Shaping a minibinder against a cellobiose phosphorylase sequence

The target is a Paenibacillaceae sequence annotated as cellobiose phosphorylase, possibly just one domain of the protein. Its binding site combines an exposed strand, a neighboring sheet surface and a helix.

Target sequence: MGAYYNCMRCMNQRVRIWTRDGCIHEGRIVRVDSDNVYMETDRRDGSFGTRNSILTLSLFTLLAIALI

Starting binder, 93 residues: DKEKPLFFFIDEGNVSLNIEITVKFDKNGNAKKSDIKVKEEVKSKKAKKLIDEFIRYIKKHLKKVKNLKDYEKFKDLVAKEMLKYLKLLEKLQ

Predicted structure:
């Protein structure tokens, strides 16, 4: 599966990920399994930016990955 | 020597597409070398036409990338265009 292997190639690196819903996500890939990629993001949504959060994205929804 | 890899991929039923793009930049941020690798397996003639058109679009715009700023624009442009092709592929049933 192209999404899995491309995410694994970018393990522990900062990436920009485009998803099928038209969203763009940026963060560091910290884990990849058969179904999901897990990203450490610097989320500021309704909180102070003192803690990173883990964003889970389904591999099925991924369109593109860029190293940033 | 800065290399900024970019991956595009589709894995839906009758379409398997994996595109890997690399661009190397010199110390001044100018593009020195670009490469594109395409692996496609497409079972439908209509879907293949769409995928081949998308690949041509990528190659045309990749040739226009002269610096890091162009490459940032290229990534967003292609990702947005990819959404158009995905919608067209969904309609082919």
């Amino acid at each position: 599966m192209g999404a899995y292997y491309n995410c694994m190639r970018c393990m522990n690196q900062r990436v920009r990920i485009w998803t099928r819903d038209g969203c763009i996500h940026e963060g560091r890939i910290v884990r990849v399994d058969s179904d999901n990629v897990y990203m450490e993001t610097d989320r500021r949504d309704g909180s102070f930016g003192t803690r990173n959060s883990i964003l889970t994205l389904s591999l099925f929804t991924l369109l593109a990955i860029a190293l940033i | 020597d800065k290399e900024k890899p970019l991956f595009f991929f589709i894995d839906e039923g009758n379409v398997s597409l994996n595109i890997e793009i690399t661009v190397k930049f010199d110390k001044n941020g100018n593009a020195k070398k670009s490469d594109i690798k395409v692996k496609e397996e497409v079972k439908s003639k209509k879907a293949k036409k769409l995928i081949d058109e998308f690949i041509r679009y990528i190659k045309k715009h990749l040739k226009k990338v002269k610096n890091l700023k162009d490459y940032e624009k290229f990534k967003d442009l292609v990702a947005k265009e990819m959404l158009k092709y995905l919608k067209l592929l969904e309609k082919l049933q």

Nothing here has been made or assayed, so every structure and binding effect is a computed prediction.

The binder's first strand pairs with the target strand running from Leu63 to Leu67. Its second strand faces the target helix bearing Asn6 and Arg9, and its second helix lies across the target's Arg16, Trp18, Arg20 and Leu63. Each candidate carries substitutions in the binder and is compared with the parent sequence, the best design up to that point.

What does Phe9→Tyr do on the first strand?

Prediction: The candidate is less likely to bind, by the model. Phenylalanine nestles among the target's Ala3, Asn6 and Leu62 through Ile65. Tyrosine keeps the backbone hydrogen bond to Leu63 but otherwise touches only Ala3 and Ile65, and binder Asn18 loses its hydrogen bond to target Asn6. The added hydroxyl probably fits poorly in this largely nonpolar spot.

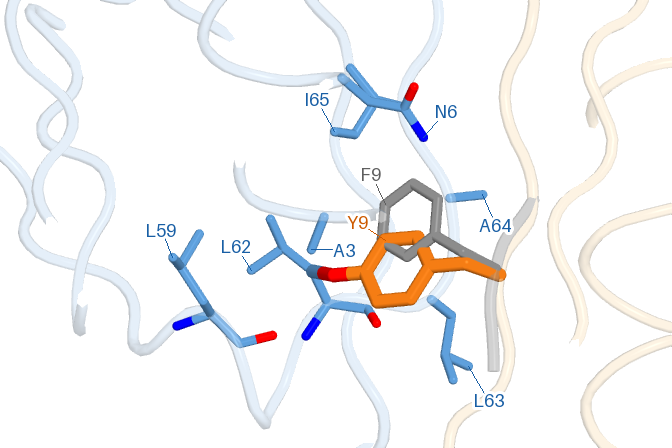
Phe9→Tyr near target Ala3, Asn6 and Leu62 through Ile65, with the old side chain gray, the new one orange and target residues blue. Only one of the repeated predictions is pictured each time, with dashes for its possible hydrogen bonds; the discussion ignores those that don't recur across predictions.

How does Asn18→Thr fare on the second strand?

Prediction: Modelled binding becomes less likely. Asparagine hydrogen-bonds to target Asn6, whereas threonine only grazes Gly2 and Asn6, perhaps lacking the reach. Binder Phe9 also loses side-chain contact with target Leu62 and Leu63.

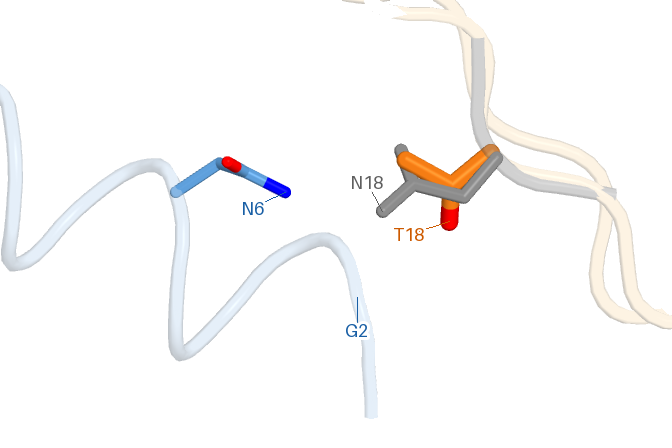
Asn18→Thr beside target Gly2 and Asn6.

What follows from Leu83→Lys on the second helix?

Prediction: The model rates this candidate less likely to bind. Leucine rests against target Arg20 and Leu63, while lysine merely brushes Gly22 and Leu63. A positive charge is plausibly unwelcome between an arginine and a leucine.

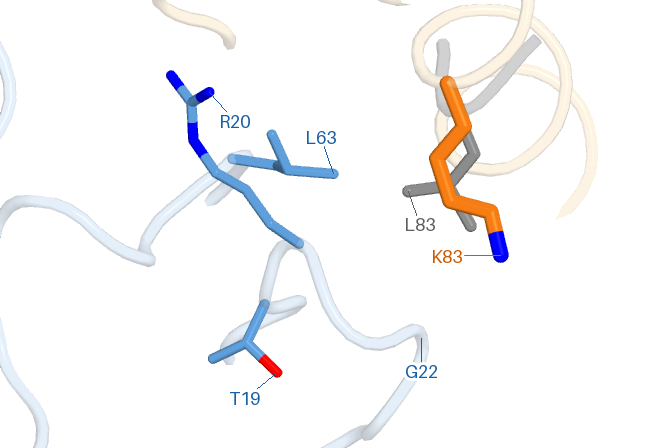
Leu83→Lys with target Arg20, Gly22 and Leu63.

What about Phe8→Leu on the first strand?

Prediction: This candidate is more likely to bind, by the model, and becomes the parent sequence. Both side chains lie against target Ala64, so the contacts do not explain the gain. A smaller nonpolar residue may simply sit more comfortably.

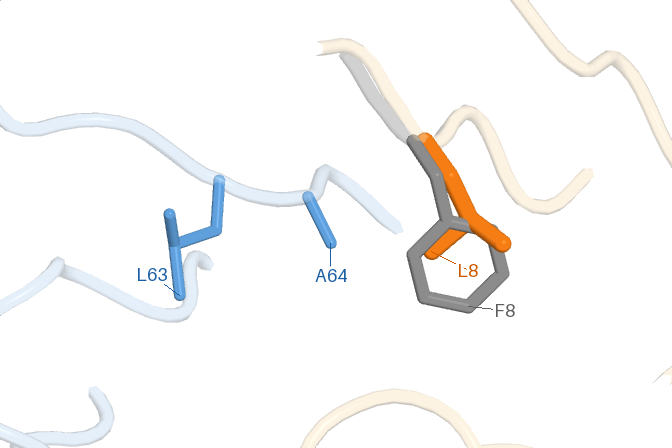
Phe8→Leu next to target Leu63 and Ala64.

Farther along that strand, what does Asp11→Gln bring?

Prediction: Binding is computed to be less likely. Aspartate only skims target Met1 and Gly2. Glutamine gains a backbone hydrogen bond to target Arg20, which binder Leu86 now also touches. However, binder Pro5 loses its backbone bond to target Leu67, and binder Glu12 no longer lies snugly against Arg20. A new bond can come with costs elsewhere.

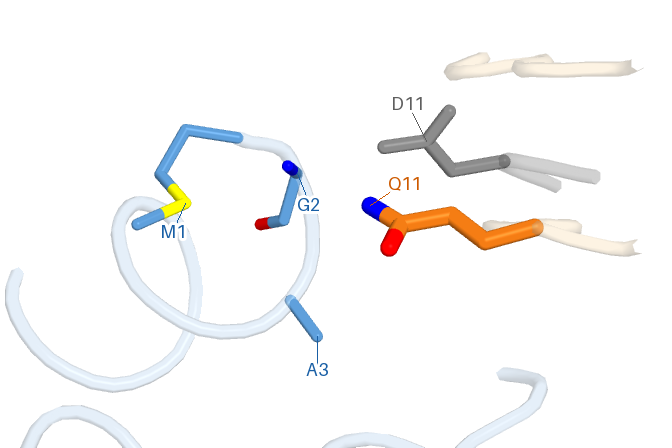
Asp11→Gln near target Met1, Gly2 and Ala3.

What happens when Glu20→Asp, on the second strand, is paired with Leu83→Ala?

Prediction: The candidate is far less likely to bind, by the model. Aspartate keeps the salt bridge to target Arg9, but alanine gives up leucine's contacts with target Arg20 and Leu63 and hardly reaches Trp18. The binder shifts, so that its Leu6 and Phe7 meet target Leu67 in place of its Pro5. Lost bulk at position 83 is a plausible cause, though neither substitution is tested alone.

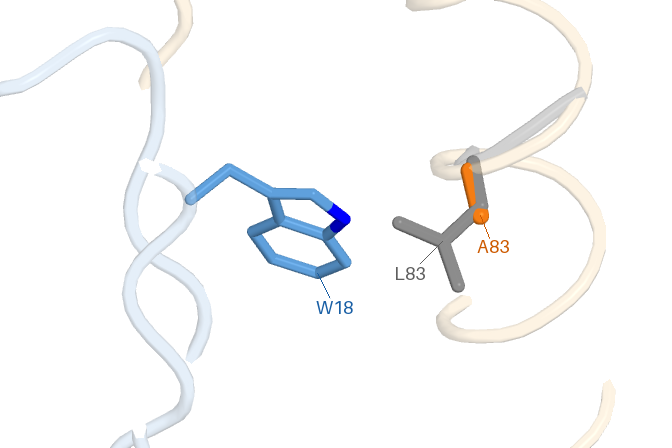
Leu83→Ala near target Trp18, with the old binder overlaid on the new pose.

And Leu6→Val on the first strand, together with Glu72→Asp on the second helix?

Prediction: The pair makes modelled binding less likely. Valine still touches target Ala66, and aspartate still forms the salt bridge to target Arg16. Both side chains are shorter, but the contacts reveal neither the cause nor which substitution matters.

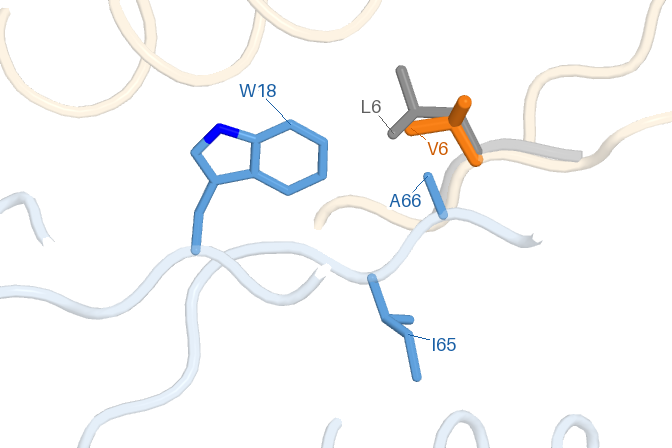
Leu6→Val with target Trp18, Ile65 and Ala66.

How does the binder respond to Asp11→Glu?

Prediction: It is less likely to bind, by the model. Glutamate trades aspartate's faint touch on target Met1 and Gly2 for no lasting contact, and binder Glu12 again loses its close fit against target Arg20. The charge is unchanged, which suggests that length matters here.

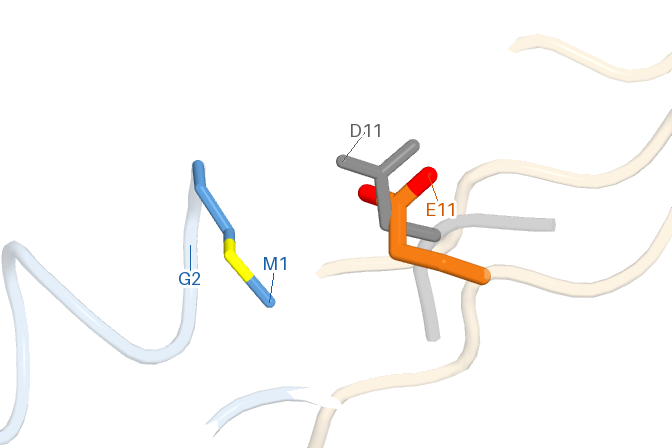
Asp11→Glu near target Met1 and Gly2.

Next door, what is the effect of Glu12→Phe?

Prediction: The computed chance of binding falls. Glutamate lies along target Arg20 and forms a salt bridge with it, while phenylalanine makes only glancing contact. A bulky, uncharged ring seems ill suited to this position.

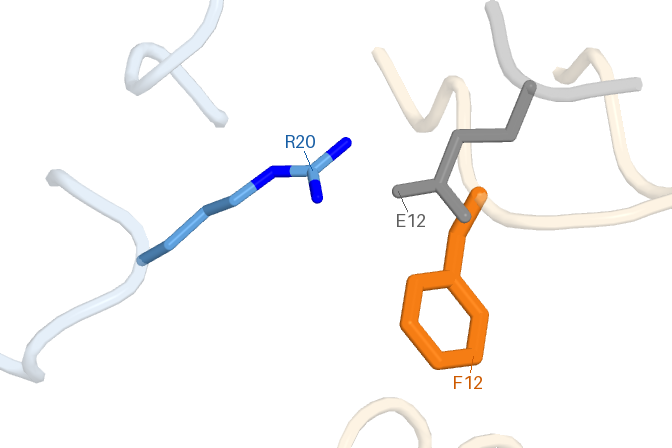
Glu12→Phe beside target Arg20.

Where does Phe9→Met lead?

Prediction: The model finds this candidate more likely to bind, and it becomes the parent sequence. Methionine drops the ring's contacts with target Gly2 and Asn6 but keeps Ala3, Leu62 through Ile65 and the backbone bond to Leu63. Binder Phe7 now presses on target Ile65. At target Arg20, binder Asp11 gains a backbone hydrogen bond and Leu86 a contact, although Glu12 fits less closely. A flexible nonpolar chain may let the strand settle better than either aromatic ring does.

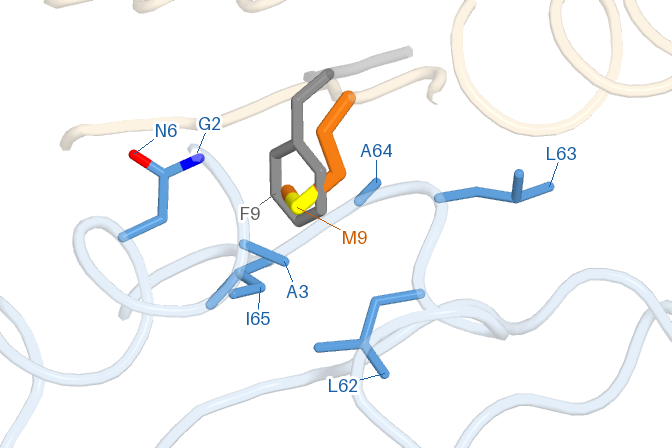
Phe9→Met among target Gly2, Ala3, Asn6 and Leu62 through Ile65.

What does Met82→Arg do on the second helix?

Prediction: Binding becomes far less likely, by the model. Arginine touches target Leu63 as methionine does, but binder Leu83 loses both Leu63 and Arg20, and binder Asp11 loses its bond to Arg20. Placing a charge in this nonpolar cluster probably unsettles its neighbors.

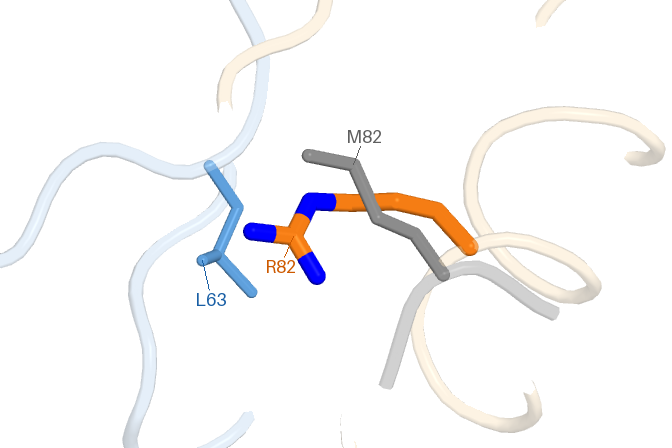
Met82→Arg against target Leu63.

On the third strand, what comes of Glu40→Lys?

Prediction: The candidate is about as likely to bind in the model, so the parent sequence stays. Neither residue makes lasting contact with the target, which may be why reversing the charge matters little. Elsewhere, binder Lys75 picks up contact with target Trp18.

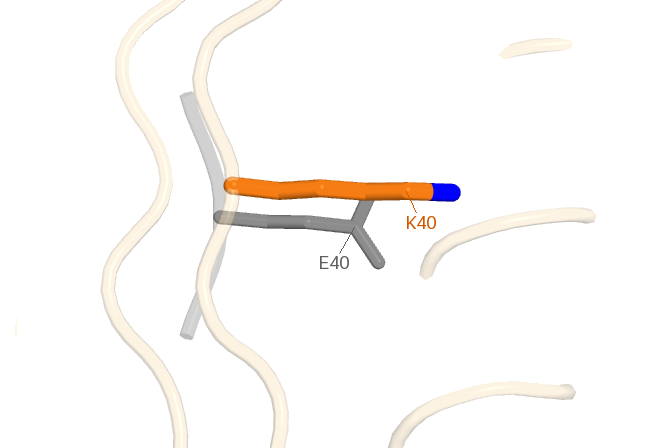
Glu40→Lys, with no target residue near enough to show.

How does Leu8→Met compare?

Prediction: The modelled likelihood is essentially unchanged, and leucine is retained. Leucine sits against target Ala64, whereas methionine just brushes Leu63 and Ala64, and binder Phe7 loses side-chain contact with target Ile65. Either nonaromatic, nonpolar residue appears acceptable.

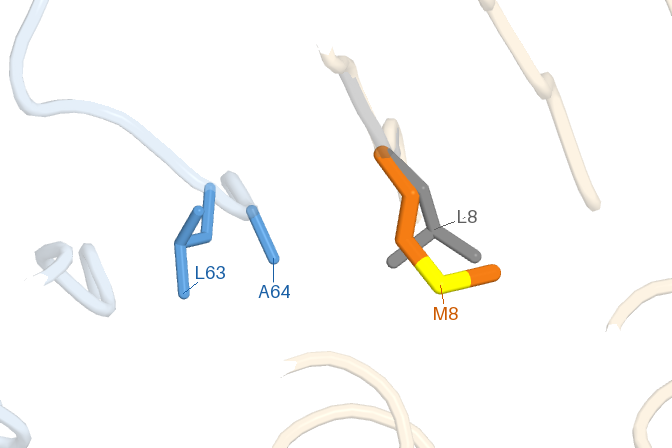
Leu8→Met near target Leu63 and Ala64.

What is the result of Asp11→Ile?

Prediction: This candidate is far less likely to bind, by the model. The backbone hydrogen bond to target Arg20 gives way to a faint touch. That bond cannot be the whole story, since glutamine makes one too and still falls short. Aspartate's combination of short length and charge may suit the local shape.

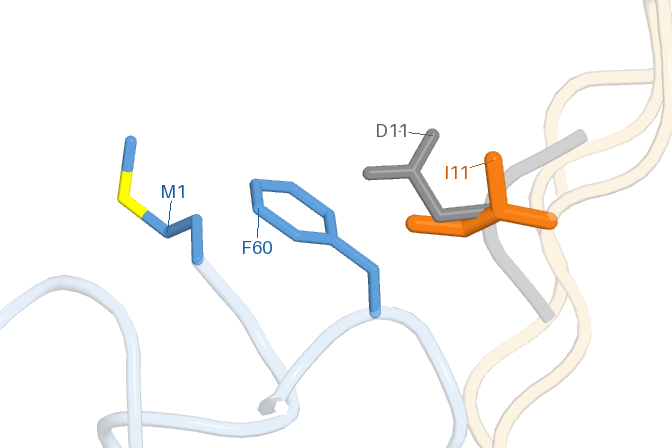
Asp11→Ile near target Met1 and Phe60.

What does Glu20→Thr change?

Prediction: Computed binding is about as likely as before, and the parent sequence stands. Threonine scarcely reaches target Arg9, so the salt bridge disappears. That charge pair apparently contributes little.

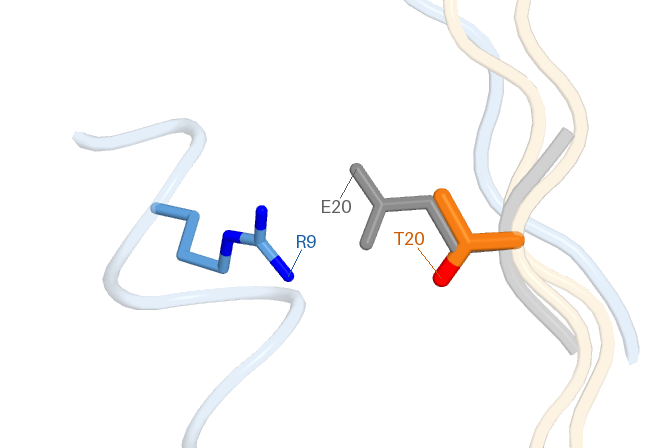
Glu20→Thr beside target Arg9.

And what of Glu12→Asp?

Prediction: The model sees little difference, and glutamate stays. Aspartate loses the salt bridge to target Arg20 and has no lasting target contact, while binder Asp11 loses its bond to Arg20. The cost of phenylalanine here may therefore reflect its bulk or lack of charge more than the missing bridge.

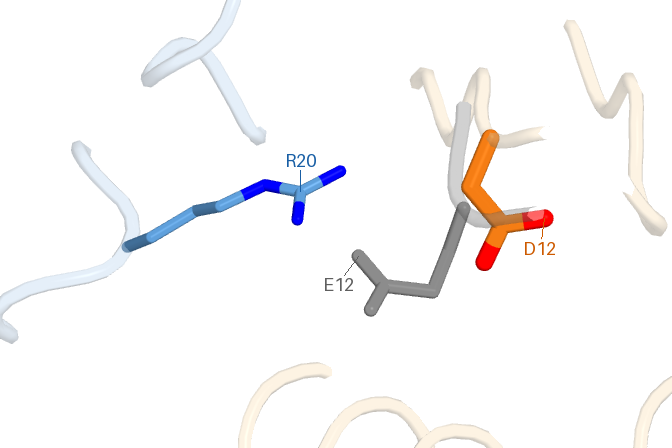
Glu12→Asp beside target Arg20.

What do Lys75→Ile and Ala79→Met do together on the second helix?

Prediction: The candidate is more likely to bind, by the model, and becomes the parent sequence. Lysine places a positive charge near target Arg16, and isoleucine removes it while resting on target Trp18. Methionine keeps alanine's contact with Trp18 and extends to target Ala64. Meanwhile binder Leu8 loses contact with Ala64, Met9 loses side-chain contact with Leu63, and Asp11 loses its bond to Arg20. Less repulsion and better coverage of the tryptophan could both help, but their shares cannot be separated.

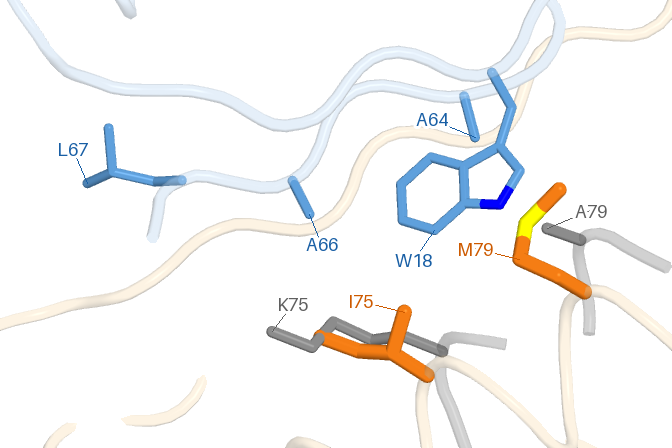
Lys75→Ile and Ala79→Met with target Trp18, Ala64, Ala66 and Leu67.

The best design overall carries Phe8→Leu, Phe9→Met, Lys75→Ile and Ala79→Met. By the model, it is far more likely to bind than the starting binder, and its interface is predicted with confidence.

Final sequence: DKEKPLFLMIDEGNVSLNIEITVKFDKNGNAKKSDIKVKEEVKSKKAKKLIDEFIRYIKKHLKKVKNLKDYEKFIDLVMKEMLKYLKLLEKLQ

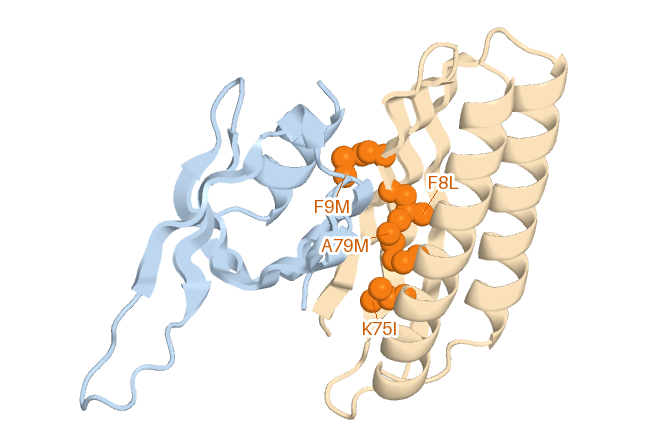
The final complex, with the target pale blue, the binder pale orange and the side chains that differ from the start as orange spheres.

So what does this target want? The predictions favor a paired strand supported by nonpolar side chains. Binder Pro5, Phe7 and Met9 make the backbone bonds to target Leu67, Ile65 and Leu63. Position 9 does best with flexible methionine, and position 8 with leucine or methionine. On the helix, the model favors Ile75 and Met79, as a pair, over target Trp18, and keeps Met82 and Leu86 against target Leu63. Leucine also remains the preferred residue at 83, although it lacks close target contact in the final model.

Among the polar positions, the predictions favor Asn18 facing target Asn6, aspartate at 11 and either acidic residue at 12. The salt bridges from binder positions 12 and 20 each appear dispensable, while the one from Glu72 to target Arg16 is never removed and so goes untested. The predictions argue against positive charges at 82 or 83, tyrosine at 9, phenylalanine at 12, and shortening the side chains at 6 and 72, or at 20 and 83, together.